Side-chain substitutions in a minibinder against a Mycobacteroides thioesterase

The surface this binder covered on the Mycobacteroides thioesterase had a largely hydrophobic helical face at its centre. On one side lay a proline-containing loop near the N-terminus, and on the other a more polar patch of loops and strand. The binder, a 67-residue miniprotein with three helices, made most of its contacts through helix 2.

Target sequence: MIADTSTAPNPSNLTEFVNNIVALSVPLIHRMGVTALDVVPGRATSMIPLEGNTNHIGTLYAGALFTLAESVGGALAIGTFDMTQYYPIVKGFSIAYRNPAVSDVRVEARIDAQKAAEVMAIADETGKADFDIECELLDSAGVVVANSYGKYQLRRHGT

Starting binder sequence: SYMDLAKKYKKEDPVDSILLMGFFLKKAKKAEAKKAASGEGEISEEVMEALMKEAYKEAKKIQKKNQ

Here is the predicted structure of the unmutated complex.
């Protein structure tokens, strides 16, 4: 018999919640080791390990960096907006690779409270509202290895 | 576990997993707030599974409306 009540998941922990959604919804991202490190309304931080995601010369594969950058926008949206009333879509996404990544990489996405409220108000009124998220992907030394720009849309269900 | 139940729903009678988990989070937050106010401990796994079943029903209703 195994009793593990001391490590039982905390369902209201937004960080654990996001990681559970990714594992359920997009198993490939989960298998790559993409992990949300901190999620609160308006801010999300995620990482991807170097190990298991290297290219032929041992730096982080460009597609893995794209995956990290794209997924943090999803983490932000899930942590900021009520997914029973809204859902996010990606309208466009670009990434520019600045330096080779030779360590684990992290990224932070933000949307301030006023902007989030404006997005929700417009989505409530018209059914949808656009918002943009810009990020810097950082190696363990704080060097920018990539810049990303995501164009998202928050949509109300039933519209 | 409640996550095993969510995986079962996704596989056997597919549901929008983000919508499912969104309803689950909302219900879990409400349940946790109720327990905190009463001074009780954390939510049991059995309760979390019940909340997931309820979330599934809600999610399926919205999913049909979105079609």
């Amino acid at each position: 018999m195994i009793a593990d009540t001391s490590t039982a998941p905390n369902p209201s922990n937004l960080t654990e919640f996001v990681n559970n959604i990714v594992a359920l919804s997009v198993p490939l991202i989960h298998r790559m080791g993409v992990t949300a490190l901190d999620v609160v309304p308006g801010r999300a931080t995620s990482m991807i390990p170097l190990e298991g995601n290297t290219n032929h010369i041992g730096t982080l594969y460009a597609g893995a960096l794209f995956t990290l950058a794209e997924s943090v926008g999803g983490a932000l949206a899930i942590g900021t907006f009520d997914m029973t009333q809204y859902y996010p879509i990606v309208k466009g996404f670009s990434i520019a690779y600045r330096n080779p990544a030779v360590s684990d990489v992290r990224v932070e996405a933000r949307i301030d409270a006023q902007k989030a409220a404006e997005v929700m108000a417009i989505a409530d009124e018209t059914g949808k509202a656009d918002f943009d998220i810009e990020c810097e992907l950082l190696d363990s030394a704080g060097v920018v290895v990539a810049n990303s720009y995501g164009k998202y849309q928050l949509r109300r269900h039933g519209t | 576990s409640y996550m095993d139940l969510a995986k079962k729903y996704k596989k056997e009678d597919p549901v929008d997993s983000i919508l499912l988990m969104g309803f689950f989070l909302k219900k879990a937050k409400k349940a946790e707030a109720k327990k905190a106010a009463s001074g009780e401990g954390e939510i049991s796994e059995e309760v979390m599974e019940a909340l997931m079943k309820e979330a599934y029903k809600e999610a399926k209703k919205i999913q049909k409306k979105n079609q």

All structures and binding outcomes described here were computed, not measured. Each candidate was made from the best design so far, called the template.

1. Carrying S17A, L19Y and G22L in helix 2, the candidate was predicted to be a weaker binder than the starting template. Originally, S17 hydrogen-bonded to target S25, L19 rested against target T84 and H157, and G22 grazed the surface. The larger side chains may have crowded the interface, but the candidate could not be placed reliably, and no single substitution could be blamed.

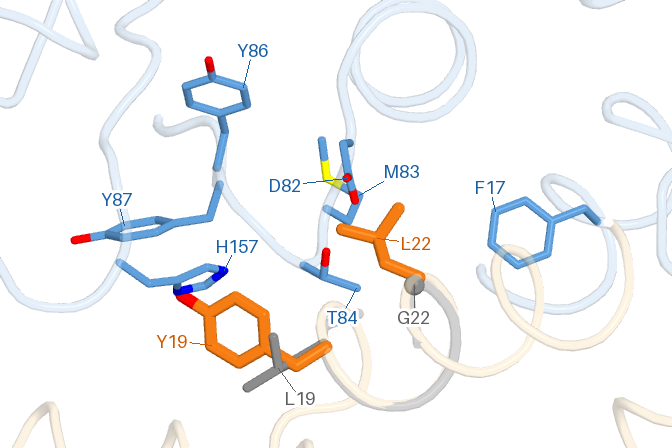
L19Y and G22L laid onto the template's pose near target F17, M83, T84 and H157, with old side chains gray, new ones orange and target residues blue. Here and below, any dashes link polar atoms that lie close in one sampled model; some don't hold up in repeat predictions, and the text doesn't count them.

2. In the computational screen, L25K was predicted to leave binding about unchanged. Lysine lay against target F17 as the helix 2 leucine had, suggesting that its hydrocarbon stem could stand in for a hydrophobic side chain. The template stayed.

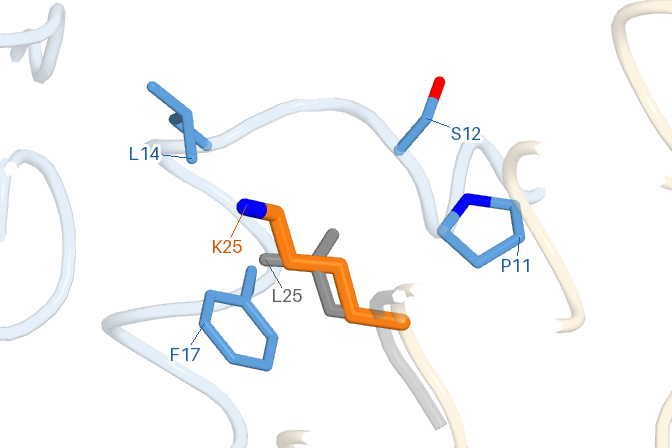
L25K beside target P11, S12, L14 and F17.

3. Introducing G22W into helix 2 kept the predicted affinity about level. Tryptophan reached target F17, I78, D82 and M83, but the binder shifted and its A6 left target L24. The gains and the displacement may have cancelled out, and glycine was retained.

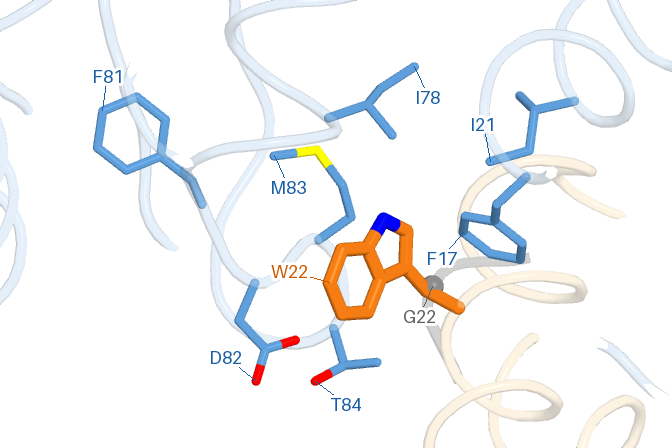
G22W among target F17, I78, D82 and M83.

4. With K26R in helix 2, the candidate was expected to bind much like the template. Arginine preserved the salt bridge to target D82 and the hydrogen bond to target T84, so either long, positive side chain seemed to suit this polar patch. Lysine stayed.

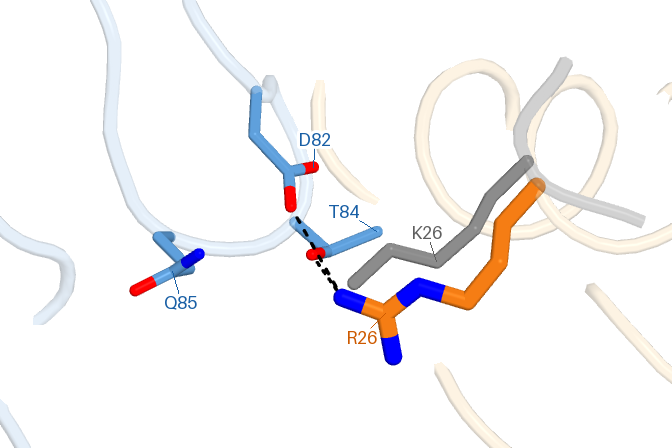
K26R with target D82, T84 and Q85.

5. Together, Y2H, S17L and M21Y were predicted to make little difference to binding. H2 in helix 1 found no lasting partner. In helix 2, L17 still touched target L24 and S25 but lacked serine's hydrogen bond, while Y21 covered target F17, I21 and L24 as methionine had. Preserved hydrophobic cover may explain the tie. None was kept.

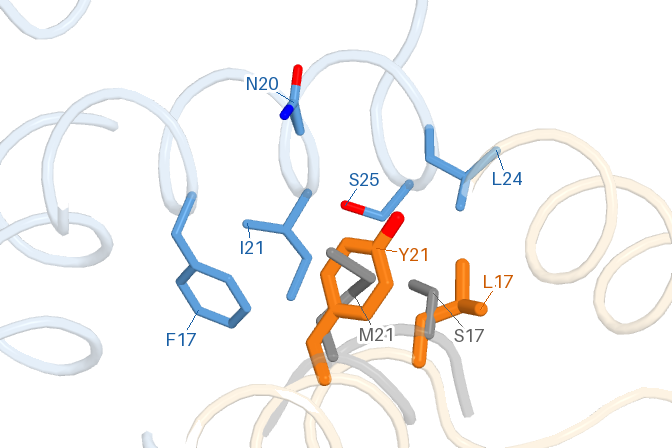
M21Y and S17L against target F17, I21, L24 and S25.

6. Putting K10Y into helix 1 left the modelled affinity about where it was. Lysine had hydrogen-bonded to the backbone of target L24 and S25, and tyrosine leaned on those residues instead. That packing perhaps offset the missing bonds and the loss of contact between target L24 and binder A6 and M21. The template was unchanged.

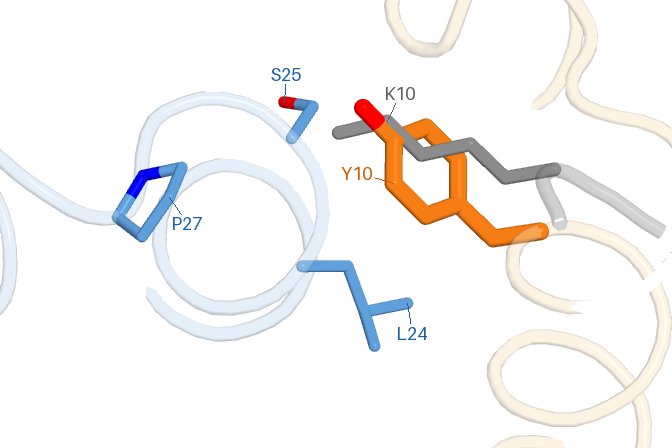
K10Y near target L24, S25 and P27.

7. Carrying A6V, the candidate was predicted to bind no differently from the template. Both small hydrophobic side chains met target L24 from helix 1. Binder M3 gained contact with that leucine as binder S17 lost it, apparently an even trade, and alanine remained.

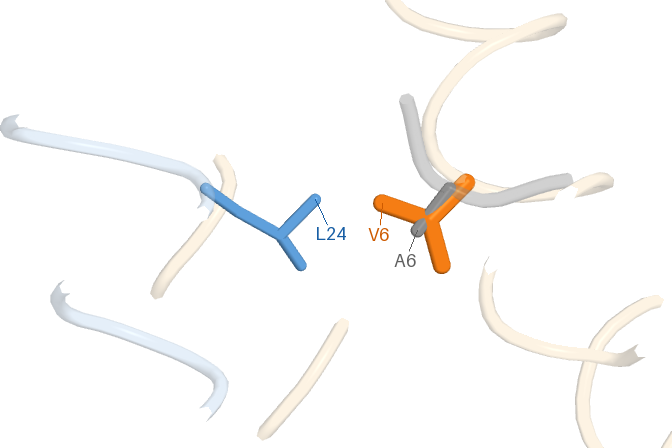
A6V next to target L24.

8. The screen predicted essentially unchanged binding for E32Q. The helix 2 glutamate had touched target P11 and hydrogen-bonded to target S12, whereas glutamine held no lasting contact. Those bonds may have been worth little, as is common where water competes for polar groups. Glutamine was not adopted.

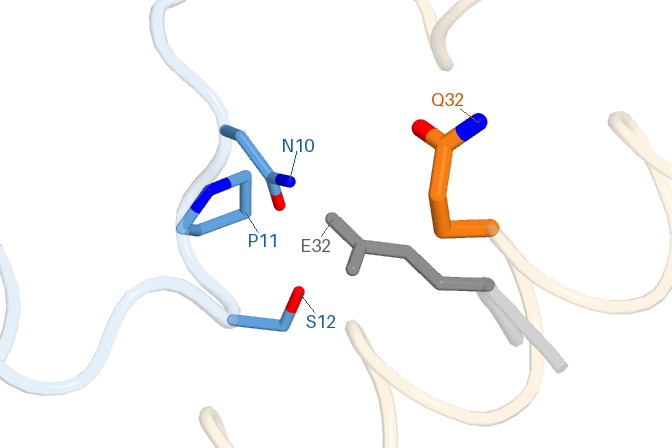
E32Q near target N10, P11 and S12.

9. Introducing Y2F, F24I and L25F kept the computed affinity near the template's. Binder F2 settled against target P11 and N20, I24 maintained contact with P11, and F25 extended from target F17 to S12 and L14. The broader packing brought no clear benefit, which the contacts did not explain, and the set was dropped.

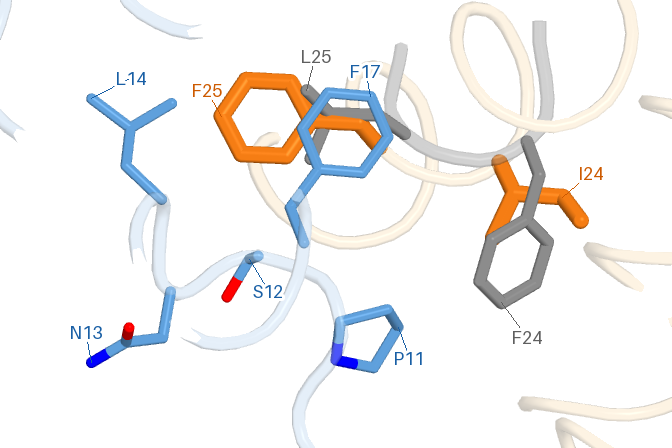
L25F and F24I beside target P11, S12, L14 and F17.

10. With M21Y alone, the candidate was expected to bind about as well as the template. Tyrosine held on to target I21 and L24 but lost F17, and several contacts elsewhere changed. A large aromatic side chain seemed acceptable on this hydrophobic face, though methionine stayed.

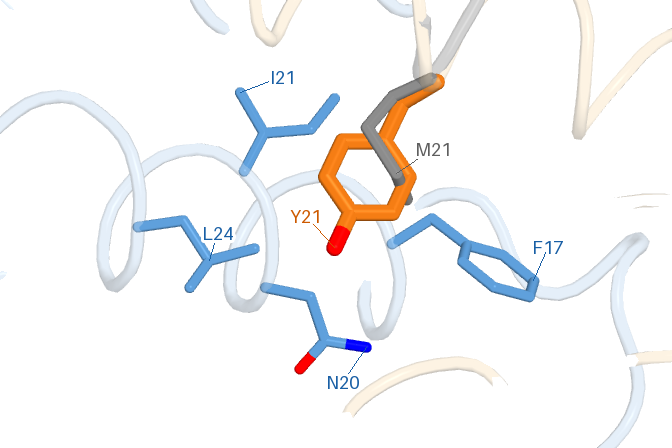
M21Y facing target F17, N20, I21 and L24.

11. In the screen, L19V, K29V and E32R in helix 2 were predicted to leave binding much the same. The shorter V19 kept target H157 but lost T84. V29 and R32 moved their contacts from the target's S12 region to F17, and R32 formed a salt bridge with target E16. The new interactions seemed only to replace the old, and the template stood.

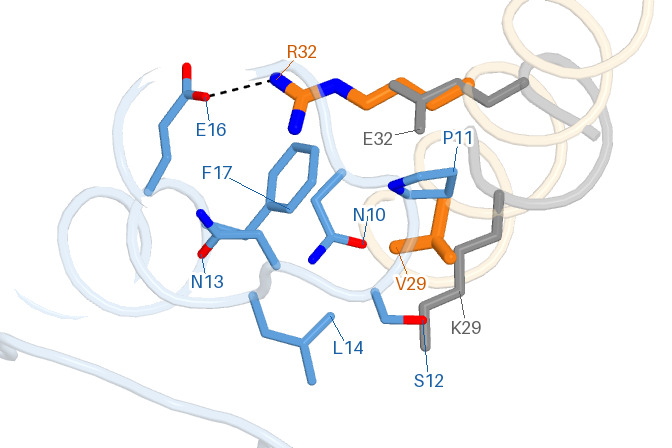
E32R and K29V near target S12, E16 and F17.

12. Introducing L25Y raised the binder's predicted affinity. Leucine had reached only target F17, while tyrosine also spread over S12 and L14, and binder Y2 gained contact with target P11. A broad ring with a polar tip plausibly suited this boundary between helix and loop. Phenylalanine had reached the same residues in candidate 9 without a gain, so either the hydroxyl mattered or the accompanying substitutions had masked a benefit. This candidate became the template.

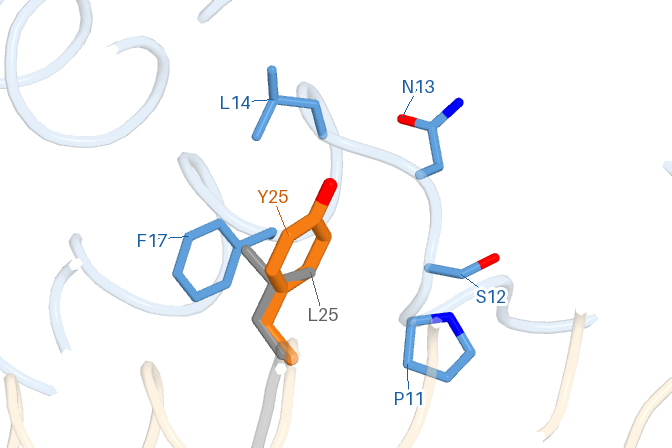
L25Y with target S12, L14 and F17.

13. Carrying L19I, M21A and A28M in helix 2, the candidate was predicted to be a far weaker binder than the template. I19 lost target T84, A21 touched target F17 and I21 but fell short of L24, and M28 stayed on target P11. The binder shifted, and its K10 lost a hydrogen bond to the backbone of target S25. Lost bulk at position 21 or crowding at 28 could have contributed, but the effects could not be separated. All were discarded.

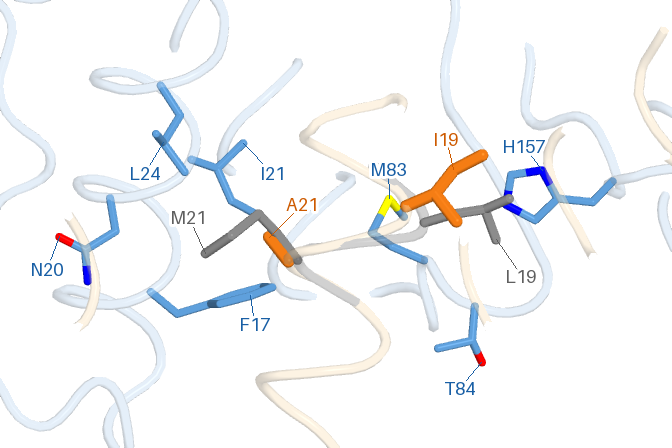
M21A and L19I near target F17, I21, L24, T84 and H157.

14. A28P was predicted to weaken binding greatly. Alanine had sat against target P11, and the candidate yielded no reliable bound structure. Proline lacks the backbone hydrogen that a helix uses for bonding, so it may have distorted helix 2, the main binding element. Alanine was retained.

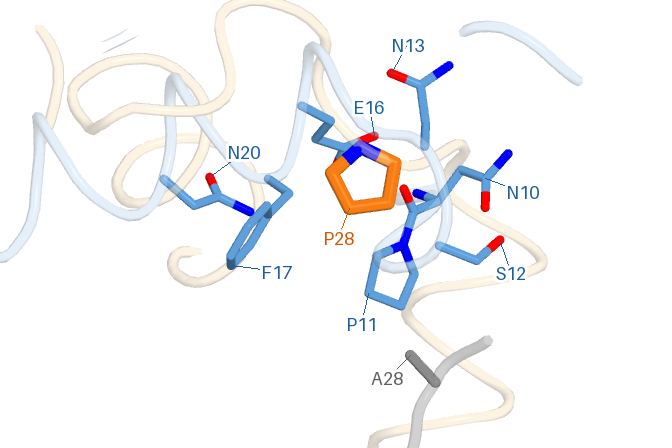
A28P laid onto the template's pose near target P11, S12 and F17.

15. Placing D16E in the loop before helix 2 kept the modelled affinity about the same. Aspartate had only brushed target H157, while the longer glutamate hydrogen-bonded to it. Binder K10 and S17 meanwhile lost their hydrogen bonds to target S25, possibly cancelling the gain. The template stayed.

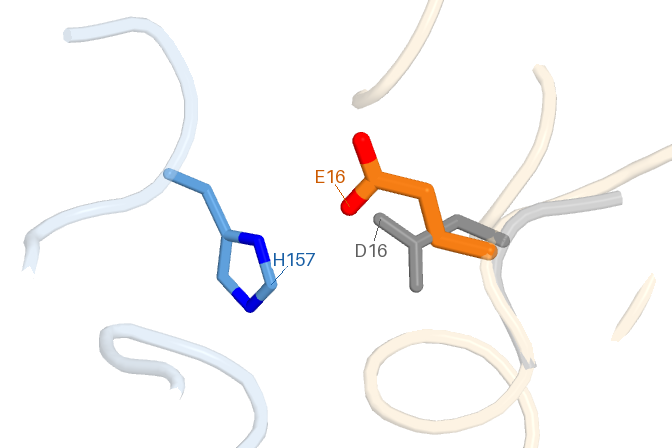
D16E beside target H157.

16. Carrying E32A, the candidate was predicted to be a stronger binder than the template. Here glutamate had rested on target S12 without its earlier hydrogen bonds, and alanine hardly reached that residue, so the contacts did not explain the gain. Alanine's strong preference for helices may have steadied helix 2, which would fit the lack of improvement with glutamine or arginine, although both were tried on the earlier template. E32A was carried forward with L25Y.

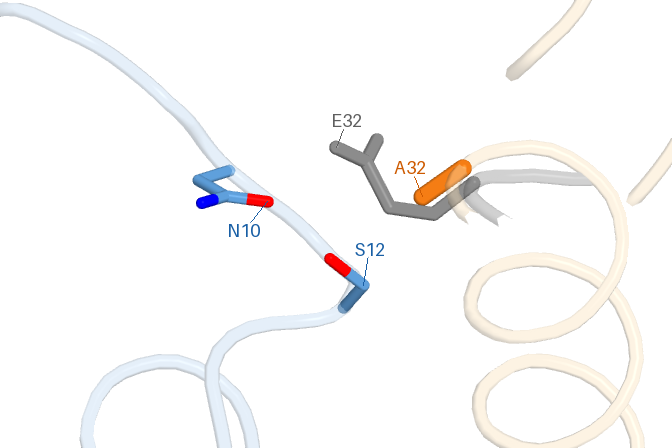
E32A near target N10 and S12.

17. In the screen, Y2E, P14G and F24Y were predicted to strengthen binding greatly. E2 gave up tyrosine's contact with target P11 and hydrogen bond to target E16. Binder loop position 14 had no lasting target contact before or after, and Y24 met P11 as phenylalanine had. Elsewhere, binder K7 gained packing against target L24, and binder S17 against target S25. The binder may have seated better, but these modest changes did not account for so large a gain, and no substitution could be credited alone. All three entered the template.

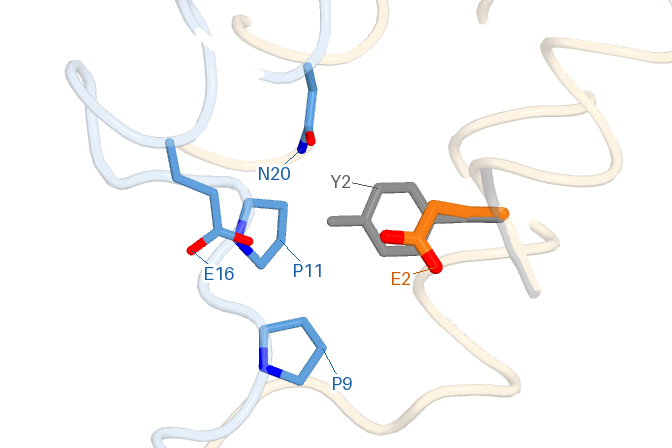
Y2E near target P9, P11, E16 and N20.

18. Introducing K10A, M21A and N66D sharply lowered the predicted affinity. A10 lost lysine's packing and backbone hydrogen bond at target L24, and A21 kept target I21 but lost F17 and L24. The binder shifted, and its S17 came away from target S25. In helix 3, D66 hydrogen-bonded to target H157 and the G158 backbone, apparently too little to repay the losses on the target's helix. The set was rejected.

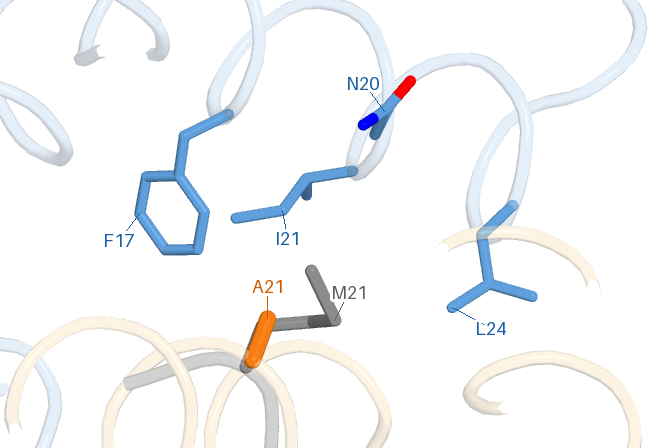
M21A facing target F17, N20, I21 and L24.

The best design overall was candidate 17, which carried Y2E, P14G, F24Y, L25Y and E32A. It was predicted to bind far better than the starting design, with a confidently modelled interface.

Final binder sequence: SEMDLAKKYKKEDGVDSILLMGFYYKKAKKAAAKKAASGEGEISEEVMEALMKEAYKEAKKIQKKNQ

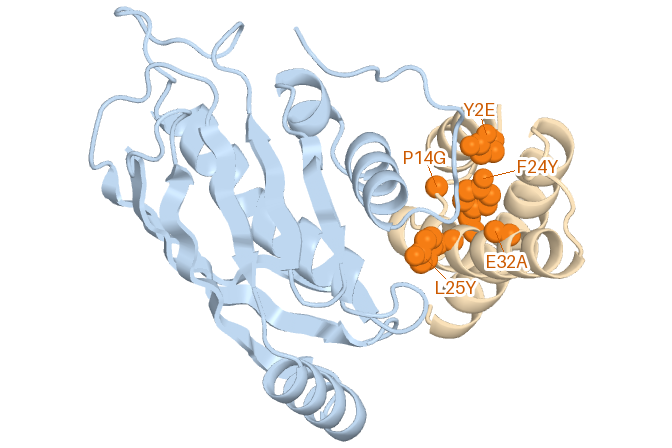
The final complex, with the target pale blue, the binder pale orange and the side chains that differ from the start as orange spheres.

Against this target, the predictions favored an intact helix 2 with substantial side chains over target L14, F17, I21 and L24. That meant tyrosine at binder position 25 and methionine at 21, where tyrosine was also tolerated. Beside target P11 and S12, the best design had tyrosine at binder position 24 and alanines at 28 and 32, with Y24 supported only in combination with E2 and G14.

Around that centre, the favored design kept a positive side chain at binder position 26 for target D82 and T84. Its hydrophobic I18 and L19 covered the region of target M83, T84 and H157, and a long side chain at binder position 10 reached target L24.

The predictions argued against proline at binder position 28 and against the combination of S17A, L19Y and G22L. They also cast doubt on alanine at 21, which appeared in two large losses, though never alone. Extra hydrogen bonds or salt bridges at the rim were no guarantee of better predicted binding.